# Side-chain changes in a minibinder against alpha-1,2-mannosidase

The target was alpha-1,2-mannosidase from Kutzneria sp. CA-103260, possibly a single domain of it.

Target sequence: MELLDTTVHGAATIAGTAQDVTIAGGAIAGALTLSGNHTGSRQPEVAGISVSGTLPCAGNAPAPSNIAAPNTVRGGSVGQCSAL

Starting binder sequence: DSSSNSALLTLDGILFELKANSLNTIKVKGDSDMDKVAEKVKAKMKAAGITDATITVVKDKDGDKYVEIEFKDKITSKDFNAVLQIVMDAFKEV

Predicted structure:
Amino acid sequence: MELLDTTVHGAATIAGTAQDVTIAGGAIAGALTLSGNHTGSRQPEVAGISVSGTLPCAGNAPAPSNIAAPNTVRGGSVGQCSAL
Amino acid sequence: DSSSNSALLTLDGILFELKANSLNTIKVKGDSDMDKVAEKVKAKMKAAGITDATITVVKDKDGDKYVEIEFKDKITSKDFNAVLQIVMDAFKEV
Repeated sequence: MELLDTTVHGAATIAGTAQDVTIAGGAIAGALTLSGNHTGSRQPEVAGISVSGTLPCAGNAPAPSNIAAPNTVRGGSVGQCSAL
Repeated sequence: DSSSNSALLTLDGILFELKANSLNTIKVKGDSDMDKVAEKVKAKMKAAGITDATITVVKDKDGDKYVEIEFKDKITSKDFNAVLQIVMDAFKEV
């Protein structure tokens, strides 16, 4: 599952995914929540995005990565995503 | 086990469910007239050159309507992203 250069005018939630997750580029005007995603050997990737709300992440296995592409999260990144 | 899972994605209050076992079907649910949404999705997908998918309105057992977008083969990342944008735009116009 890939969201590439996607503009979301409100909130976005990715939950319960059992396949690859990539969110790269684009903007989210609300919160971006990653909850309970089990992506196997490859981390969920959240890279180079702008989030106007919070980025709460919990219960993901493995923990998400920004793959060295910093994000702008105006509301603050929390949980597993606090360093992204 | 990846064979038993679905991906759940909510964008702008619109629920997208991608069935993991076939990877060819997106279920779309939202708070709007789903018949009108389906009509706009059909038109926008045709305009975008995405003609290998079937768009239907389906009722679940509780009577709630949802739109089902079924591709003949596995959905490419390009088509998946296009469908997400098309659906979000369709909801804005209904």

None of these binders was made or assayed, so all structures and binding effects are predictions.

## The first strand and second helix

The first variant, L9Y/L11F, changed the binder's first strand, where Leu9 lay against target Met1, Leu3 and Ile14, and Leu11 against target Val8 and Ala12. The pair was a predicted loss for binding. No reliable bound structure emerged. The aromatic rings may have been too bulky for this nonpolar surface, though neither was tried alone.

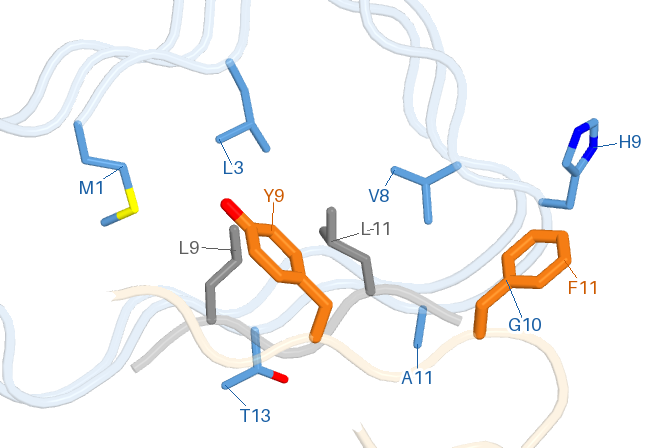
L9Y/L11F laid onto the template's pose near target Met1, Leu3 and Val8, with old side chains gray, new ones orange and target residues blue. Each close-up shows one of several predicted models, with close polar atoms joined by dashes; some don't hold up in repeat predictions, and the text doesn't count them.

L84M replaced a leucine on the binder's second helix that touched target Leu3. The computed effect on binding was a decrease. The complex could not be modelled with confidence, but flexible methionine perhaps filled the space less well than branched leucine.

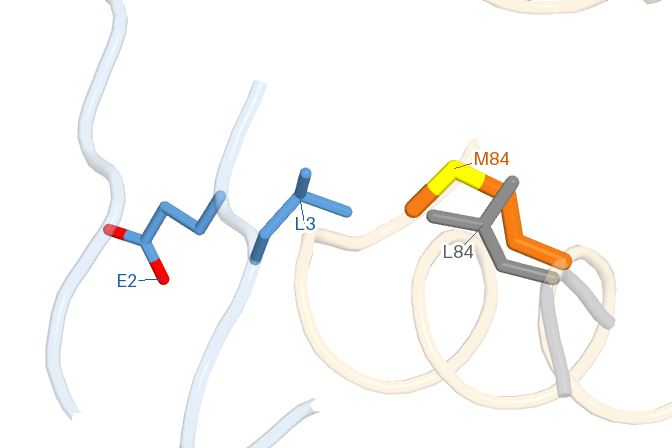
L84M beside target Glu2 and Leu3.

N5G/L8V altered binder Asn5, which grazed target Ala18, and binder Leu8, whose backbone hydrogen-bonded to that of target Ala15. The calculations suggested better binding, and this variant became the template, the design on which further changes were made.

The binder's Gly5 and Ser6 now paired with the backbone of target Ala18. Target Gln19 gained a hydrogen bond with Gly5 and a contact with binder Ala7. The new Val8 kept the Ala15 bond and added a backbone bond to target Thr17. Glycine's conformational freedom may have let the strand pair further along the target.

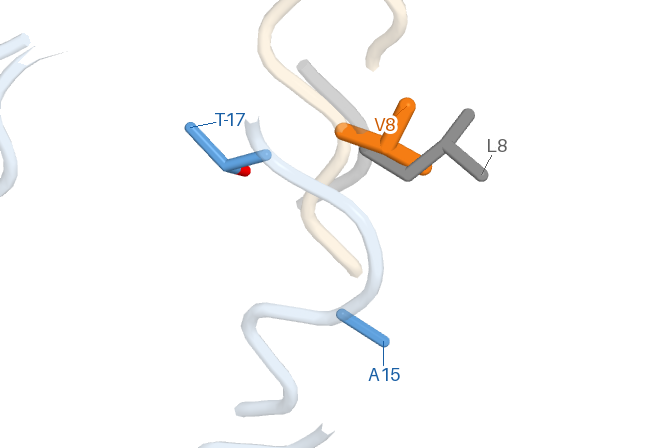
L8V beside target Ala15 and Thr17.

V8F enlarged that valine, which had met target Ala15 and Thr17 through its backbone. Carrying V8F, the binder formed a stronger predicted interaction than the template did, and the change was kept. Phe8 rested on target Gly16, whose lack of a side chain plausibly left room for a flat ring. The Thr17 bond remained, and binder Asn81 gained a hydrogen bond to target Thr6, although the Ala15 bond and some packing against target Leu3 and His9 disappeared.

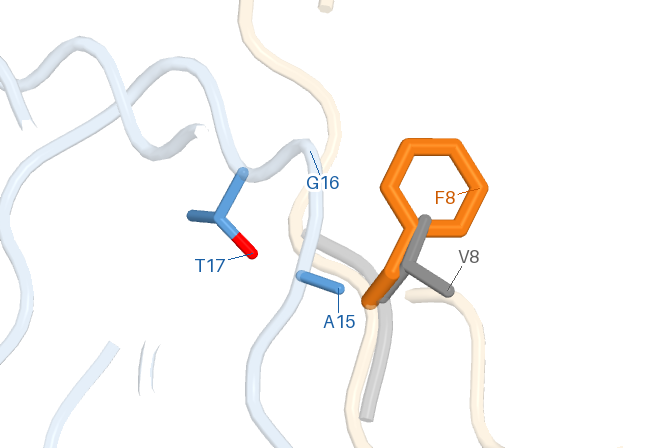
V8F beside target Ala15, Gly16 and Thr17.

A7K/L18F changed binder Ala7, which sat against target Met1 and Gln19, and second-strand Leu18, which brushed that same glutamine. If tested, the variant would be expected to fall far behind the template. It had no dependable placement on the target. A long, charged lysine may not have fitted the alanine's space, but its effect could not be separated from the phenylalanine's.

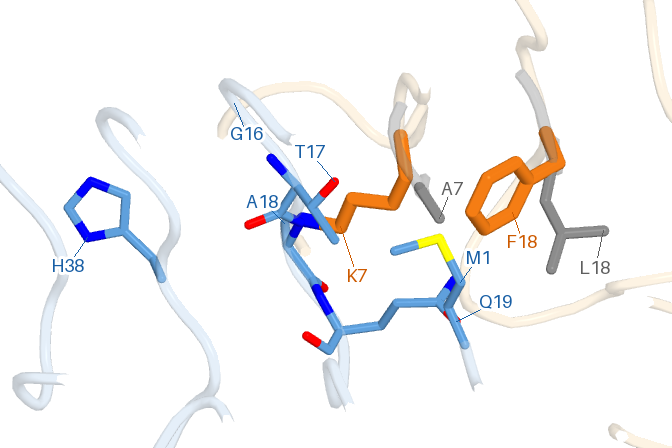
A7K/L18F laid onto the template's pose near target Met1, Thr17 and Gln19.

S77L removed a hydroxyl on the binder's second helix that hydrogen-bonded to target Glu2. The prediction was for weakened binding. Leu77 leaned on target Glu2 and Leu4, and binder Leu9 and Leu84 regained contact with target Leu3. The extra packing apparently did not make up for losing a small polar side chain.

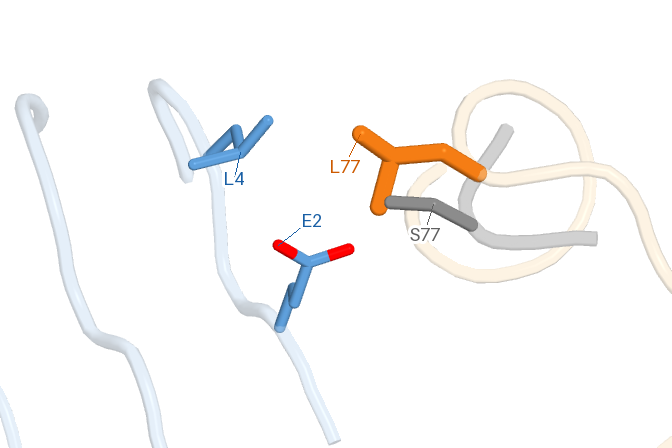
S77L beside target Glu2 and Leu4.

## Loops and polar contacts

S3G/L23F changed two binder loops, where Ser3 had no lasting target contact and Leu23 only skimmed target Gln19. Together they were a loss for modelled binding. Neither new residue engaged the target steadily, and the contacts did not explain the result.

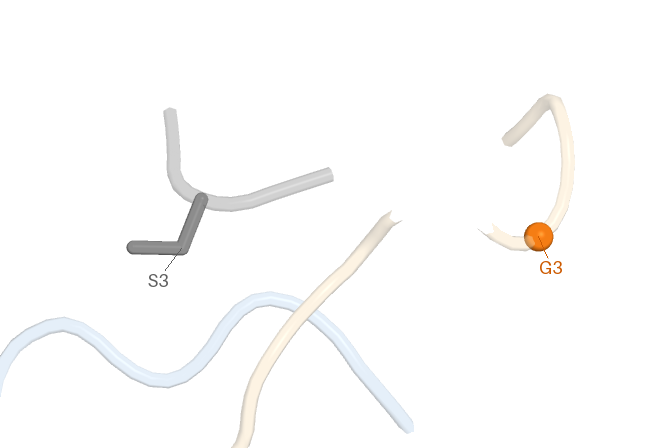
S3G, with the template laid onto the new pose and no target residue near enough to draw.

S6Q/D12Y replaced binder Ser6, which paired with the backbone of target Ala18, and binder loop residue Asp12, which hydrogen-bonded to the backbones of target Gly10 and Ala11. The predicted effect on binding was a large decrease. No trustworthy complex was obtained. Either larger side chain might have disturbed the pairing at its end of the strand.

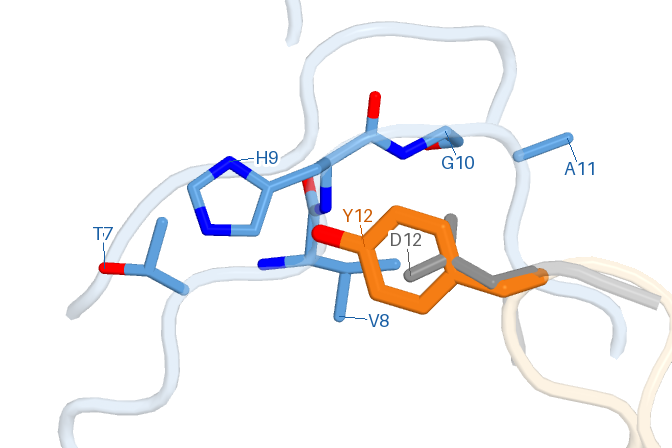
D12Y laid onto the template's pose near target His9, Gly10 and Ala11.

K92H exchanged a lysine on the binder's second helix that hydrogen-bonded to target His9. Modelling suggested essentially unchanged binding, and the template stayed as it was. His92 made no persistent contact, so the lysine's bond probably contributed little.

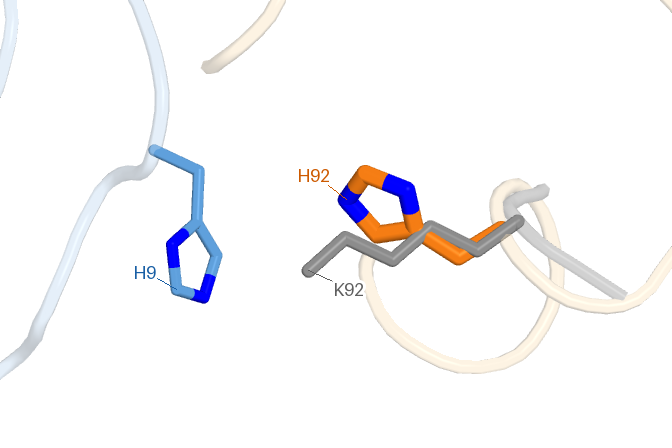
K92H beside target His9.

N81E put a charge on the same helix. Binder Asn81 had hydrogen-bonded to target Thr6 and the backbones of target Glu2 and Leu4, while touching target Leu3 and Leu4. With N81E, the binder's computed interaction was stronger than the template's, and the change was carried forward.

Glu81 itself only rested against target Thr6. Elsewhere, binder Leu18 gained a backbone bond to target Gln19, and binder Phe80 reached target Leu3. Binder Leu11, Asp12 and Ser77 lost interactions with target Val8, Ala11 and Glu2, respectively. The binder may have settled into a better overall position, since the local contacts did not account for the gain.

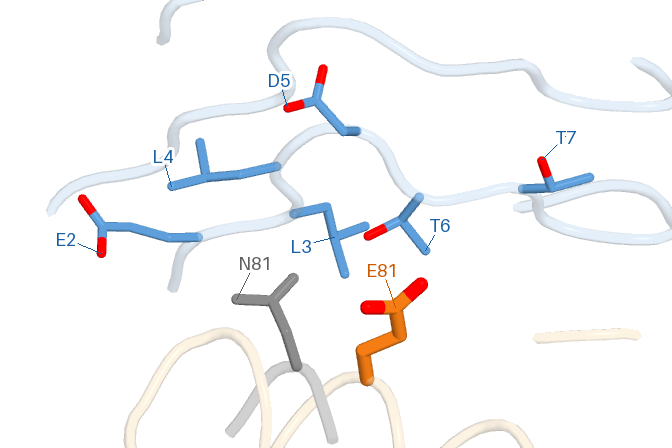
N81E beside target residues Glu2 through Thr7.

## The binder's amino terminus and adjoining strand

D1S/G5N changed binder Asp1, which lightly touched target Gly40 and Ser41, and binder Gly5, whose backbone bonded to target Ala18 and Gln19. In a test, this variant would be expected to trail the template by a wide margin. Its bound position was uncertain. Restoring asparagine may have undone the extended strand pairing, though the terminal change could also have mattered.

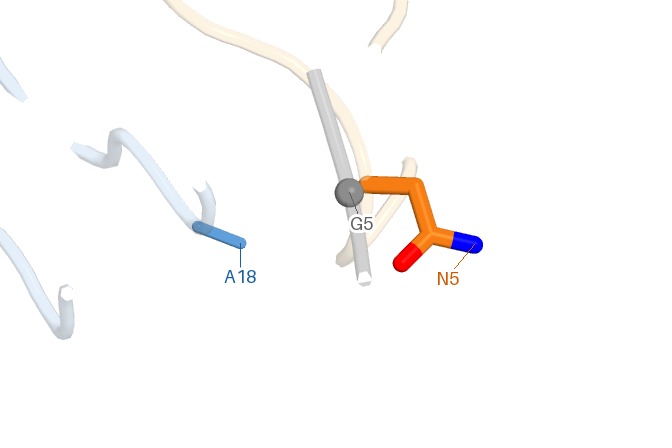
G5N beside target Ala18.

D1S/T25I combined the same terminal change, near target Gly40 and Ser41, with one at binder Thr25, a third-strand residue without steady target contact. Binding was predicted to be greatly weakened. No convincing complex formed in the model, and the sparse earlier contacts offered no explanation or way to divide the blame.

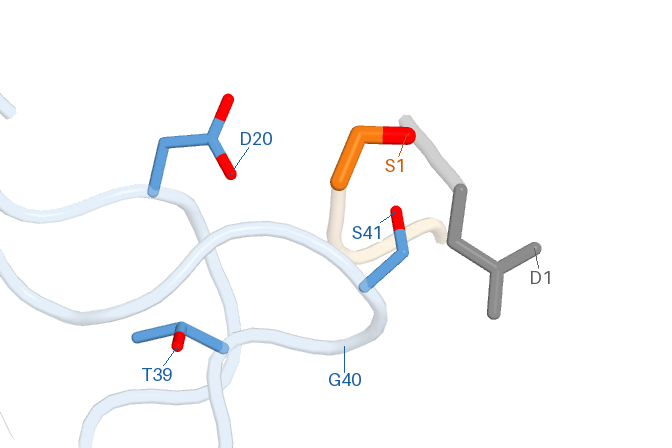
D1S near target Asp20, Thr39, Gly40 and Ser41.

G5N alone replaced the binder glycine that bonded to target Ala18 and Gln19. It was a large predicted loss for binding. The binder again could not be placed reliably, this time because of a single change. Glycine probably allowed a backbone shape or a close approach that asparagine made difficult.

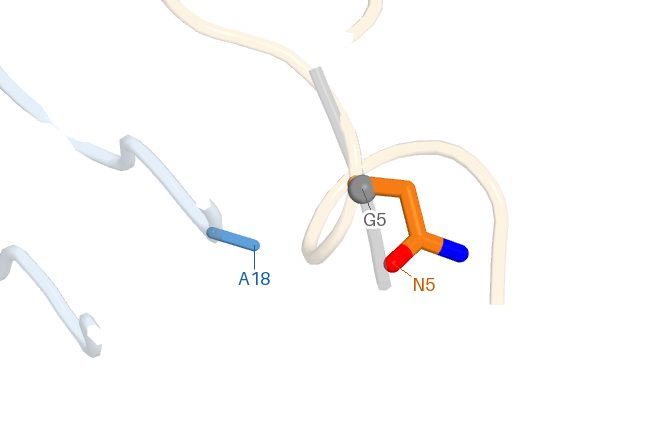
G5N laid onto the template's pose beside target Ala18.

S2N/D73S altered two binder loop residues, neither in steady contact with the target. The computed effect on binding was an increase, and the variant became the template. Asn2 brushed target Ala18, Gln19, Thr39 and Gly40, Ser73 found no lasting partner, and binder Glu81 gained a hydrogen bond to the backbone of target Thr7. The longer polar side chain may have helped settle the terminus, but neither change was isolated.

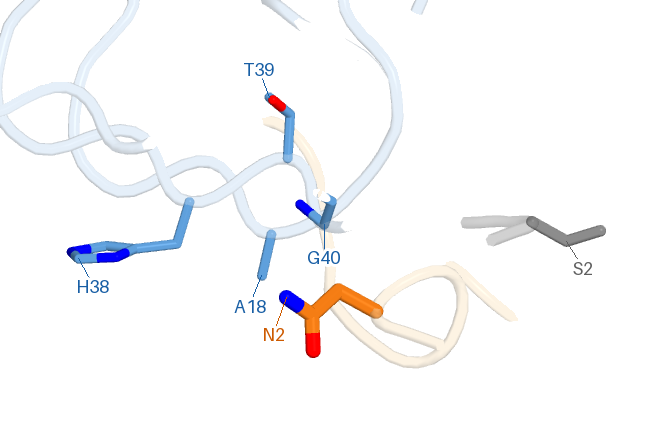
S2N near target Ala18, His38, Thr39 and Gly40, with the template laid onto the new pose.

D1S/G5N was then applied to this template, in which binder Asp1 had no stable contact and binder Gly5 still bonded to target Ala18 and Gln19. The calculations suggested far poorer binding. No reliable arrangement was found, so the new loop residues apparently did not relieve the need for glycine.

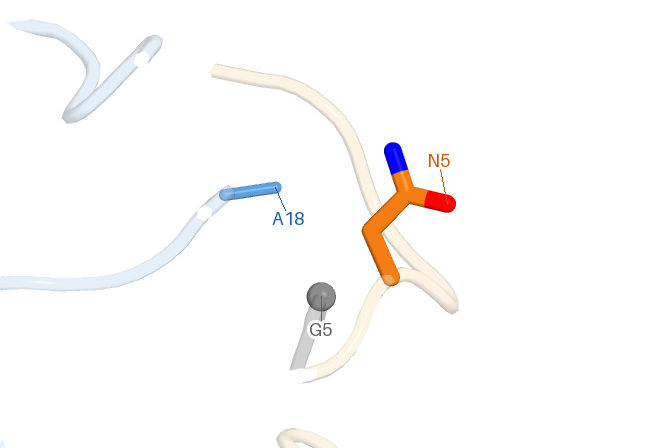
G5N next to target Ala18.

S6P replaced the binder serine paired with the backbone of target Ala18. Carrying proline, the binder formed a weaker predicted interaction than the template did. Pro6 kept the Ala18 bond, but binder Ala7 lost target Thr17, and binder Leu18 lost target Met1 and Gln19. Hydrogen bonds appeared from binder Asp12 to target Ala11 and from binder Glu81 to target Thr6. Proline, rigid and lacking an amide hydrogen, may have distorted the strand around it.

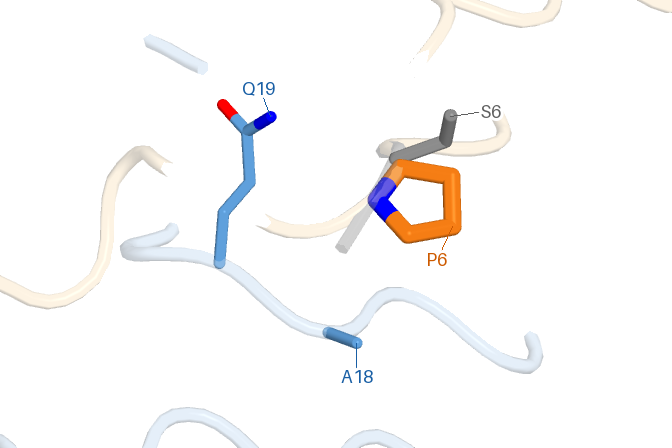
S6P beside target Ala18 and Gln19.

## Across the sheet and helix

I55V/Q85L changed binder Ile55, on the fourth strand with no regular target contact, and binder Gln85, which grazed target His9 from the second helix. If tested, the pair would be expected to come out ahead of the template, and it was kept.

Neither new side chain held a target contact. Binder Asp1, however, gained a salt bridge with target Arg42, binder Asn2 settled against target Gln19, and binder Glu81 moved its hydrogen bond from target Thr7 to Thr6. Any benefit was probably indirect, perhaps through packing within the binder.

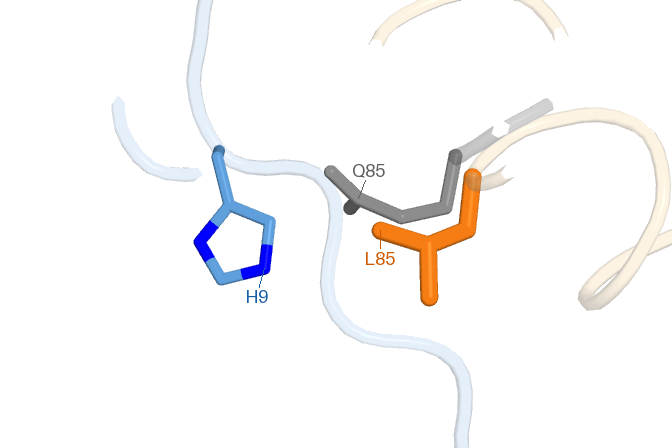
Q85L near target His9.

S6Q/A7Q lengthened binder Ser6, paired with target Ala18, and binder Ala7, nestled among target Met1, Thr17 and Gln19. The prediction was for severely weakened binding. The variant's contacts could not be assigned with confidence. Crowding would fit both this result and the earlier variants with Gln6 or Lys7 in the binder, although each included a second change.

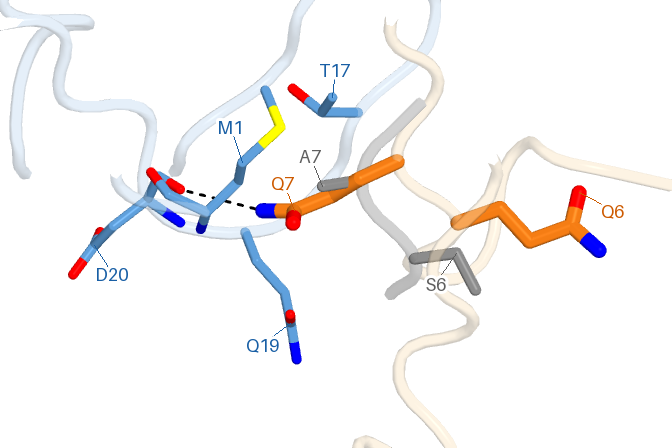
S6Q/A7Q near target Met1, Thr17, Gln19 and Asp20.

L18F/F80V changed binder Leu18, which touched target Met1 and bonded through its backbone to target Gln19, and binder Phe80, which covered target Met1 and Leu3. The pair was a large loss for predicted binding.

Phe18 kept the leucine's contacts, whereas Val80 reached only target Leu3. Binder Asp1 lost its salt bridge, and binder Asn2 its packing on target Gln19. Contacts gained by binder Phe8, Leu11 and Ala20 did not compensate. Valine was plausibly too short to cover Met1, though L18F, present in both variants at that position, could also have been responsible.

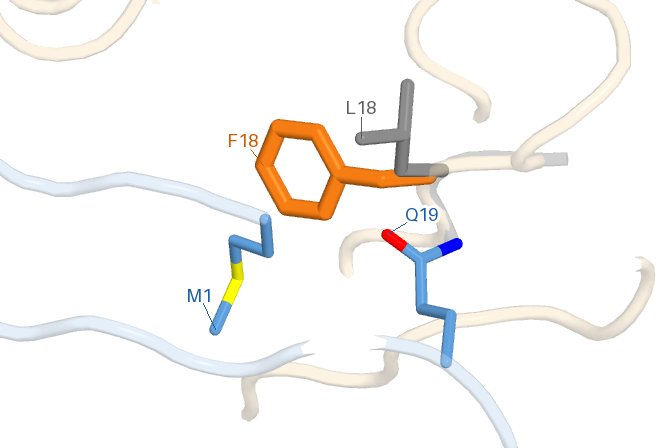
L18F beside target Met1 and Gln19.

## The whole interface

The best design carried S2N/N5G/L8F/I55V/D73S/N81E/Q85L. It was predicted to bind far better than the starting binder, and its interface was modelled with confidence.

Final binder sequence: DNSSGSAFLTLDGILFELKANSLNTIKVKGDSDMDKVAEKVKAKMKAAGITDATVTVVKDKDGDKYVEIEFKSKITSKDFEAVLLIVMDAFKEV

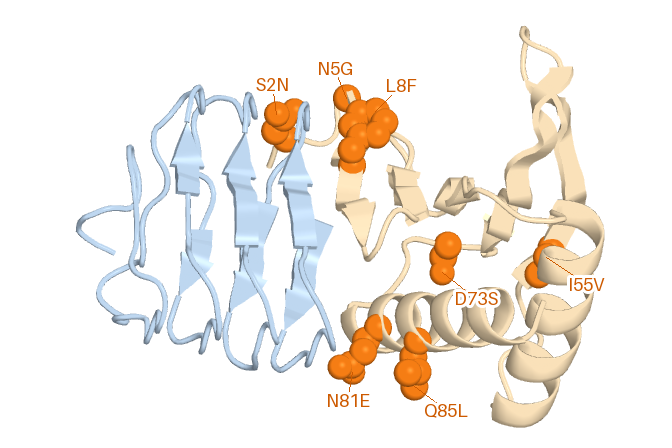
The final complex, with the target pale blue, the binder pale orange and side chains that differ from the start shown as orange spheres.

The predictions favored a binder whose first strand paired with the target backbone, from binder Thr10 at target Thr13 to binder Gly5 and Ser6 at target Ala18. Single changes supported glycine at binder position 5, phenylalanine at 8 over target Gly16, and glutamate at 81 beside target Thr6. They also favored serine over leucine at 77 and leucine over methionine at 84.

The preferred design covered target Met1, Leu3, Ala12 and Ile14 with nonpolar binder side chains: a small Ala7, leucines at 9, 11 and 18, and an aromatic Phe80. Its terminus was polar, with Asn2 hydrogen-bonding to target Asp20 and Thr39, and Asp1 pairing with target Arg42 despite the like charge of Asp20 nearby.

The predictions argued most directly against asparagine at binder position 5 and proline at 6. With less certainty, because the changes came in pairs, they also disfavored long side chains at 6 and 7, aromatic rings at 9, 11, 12 and 18, and a small residue at 80.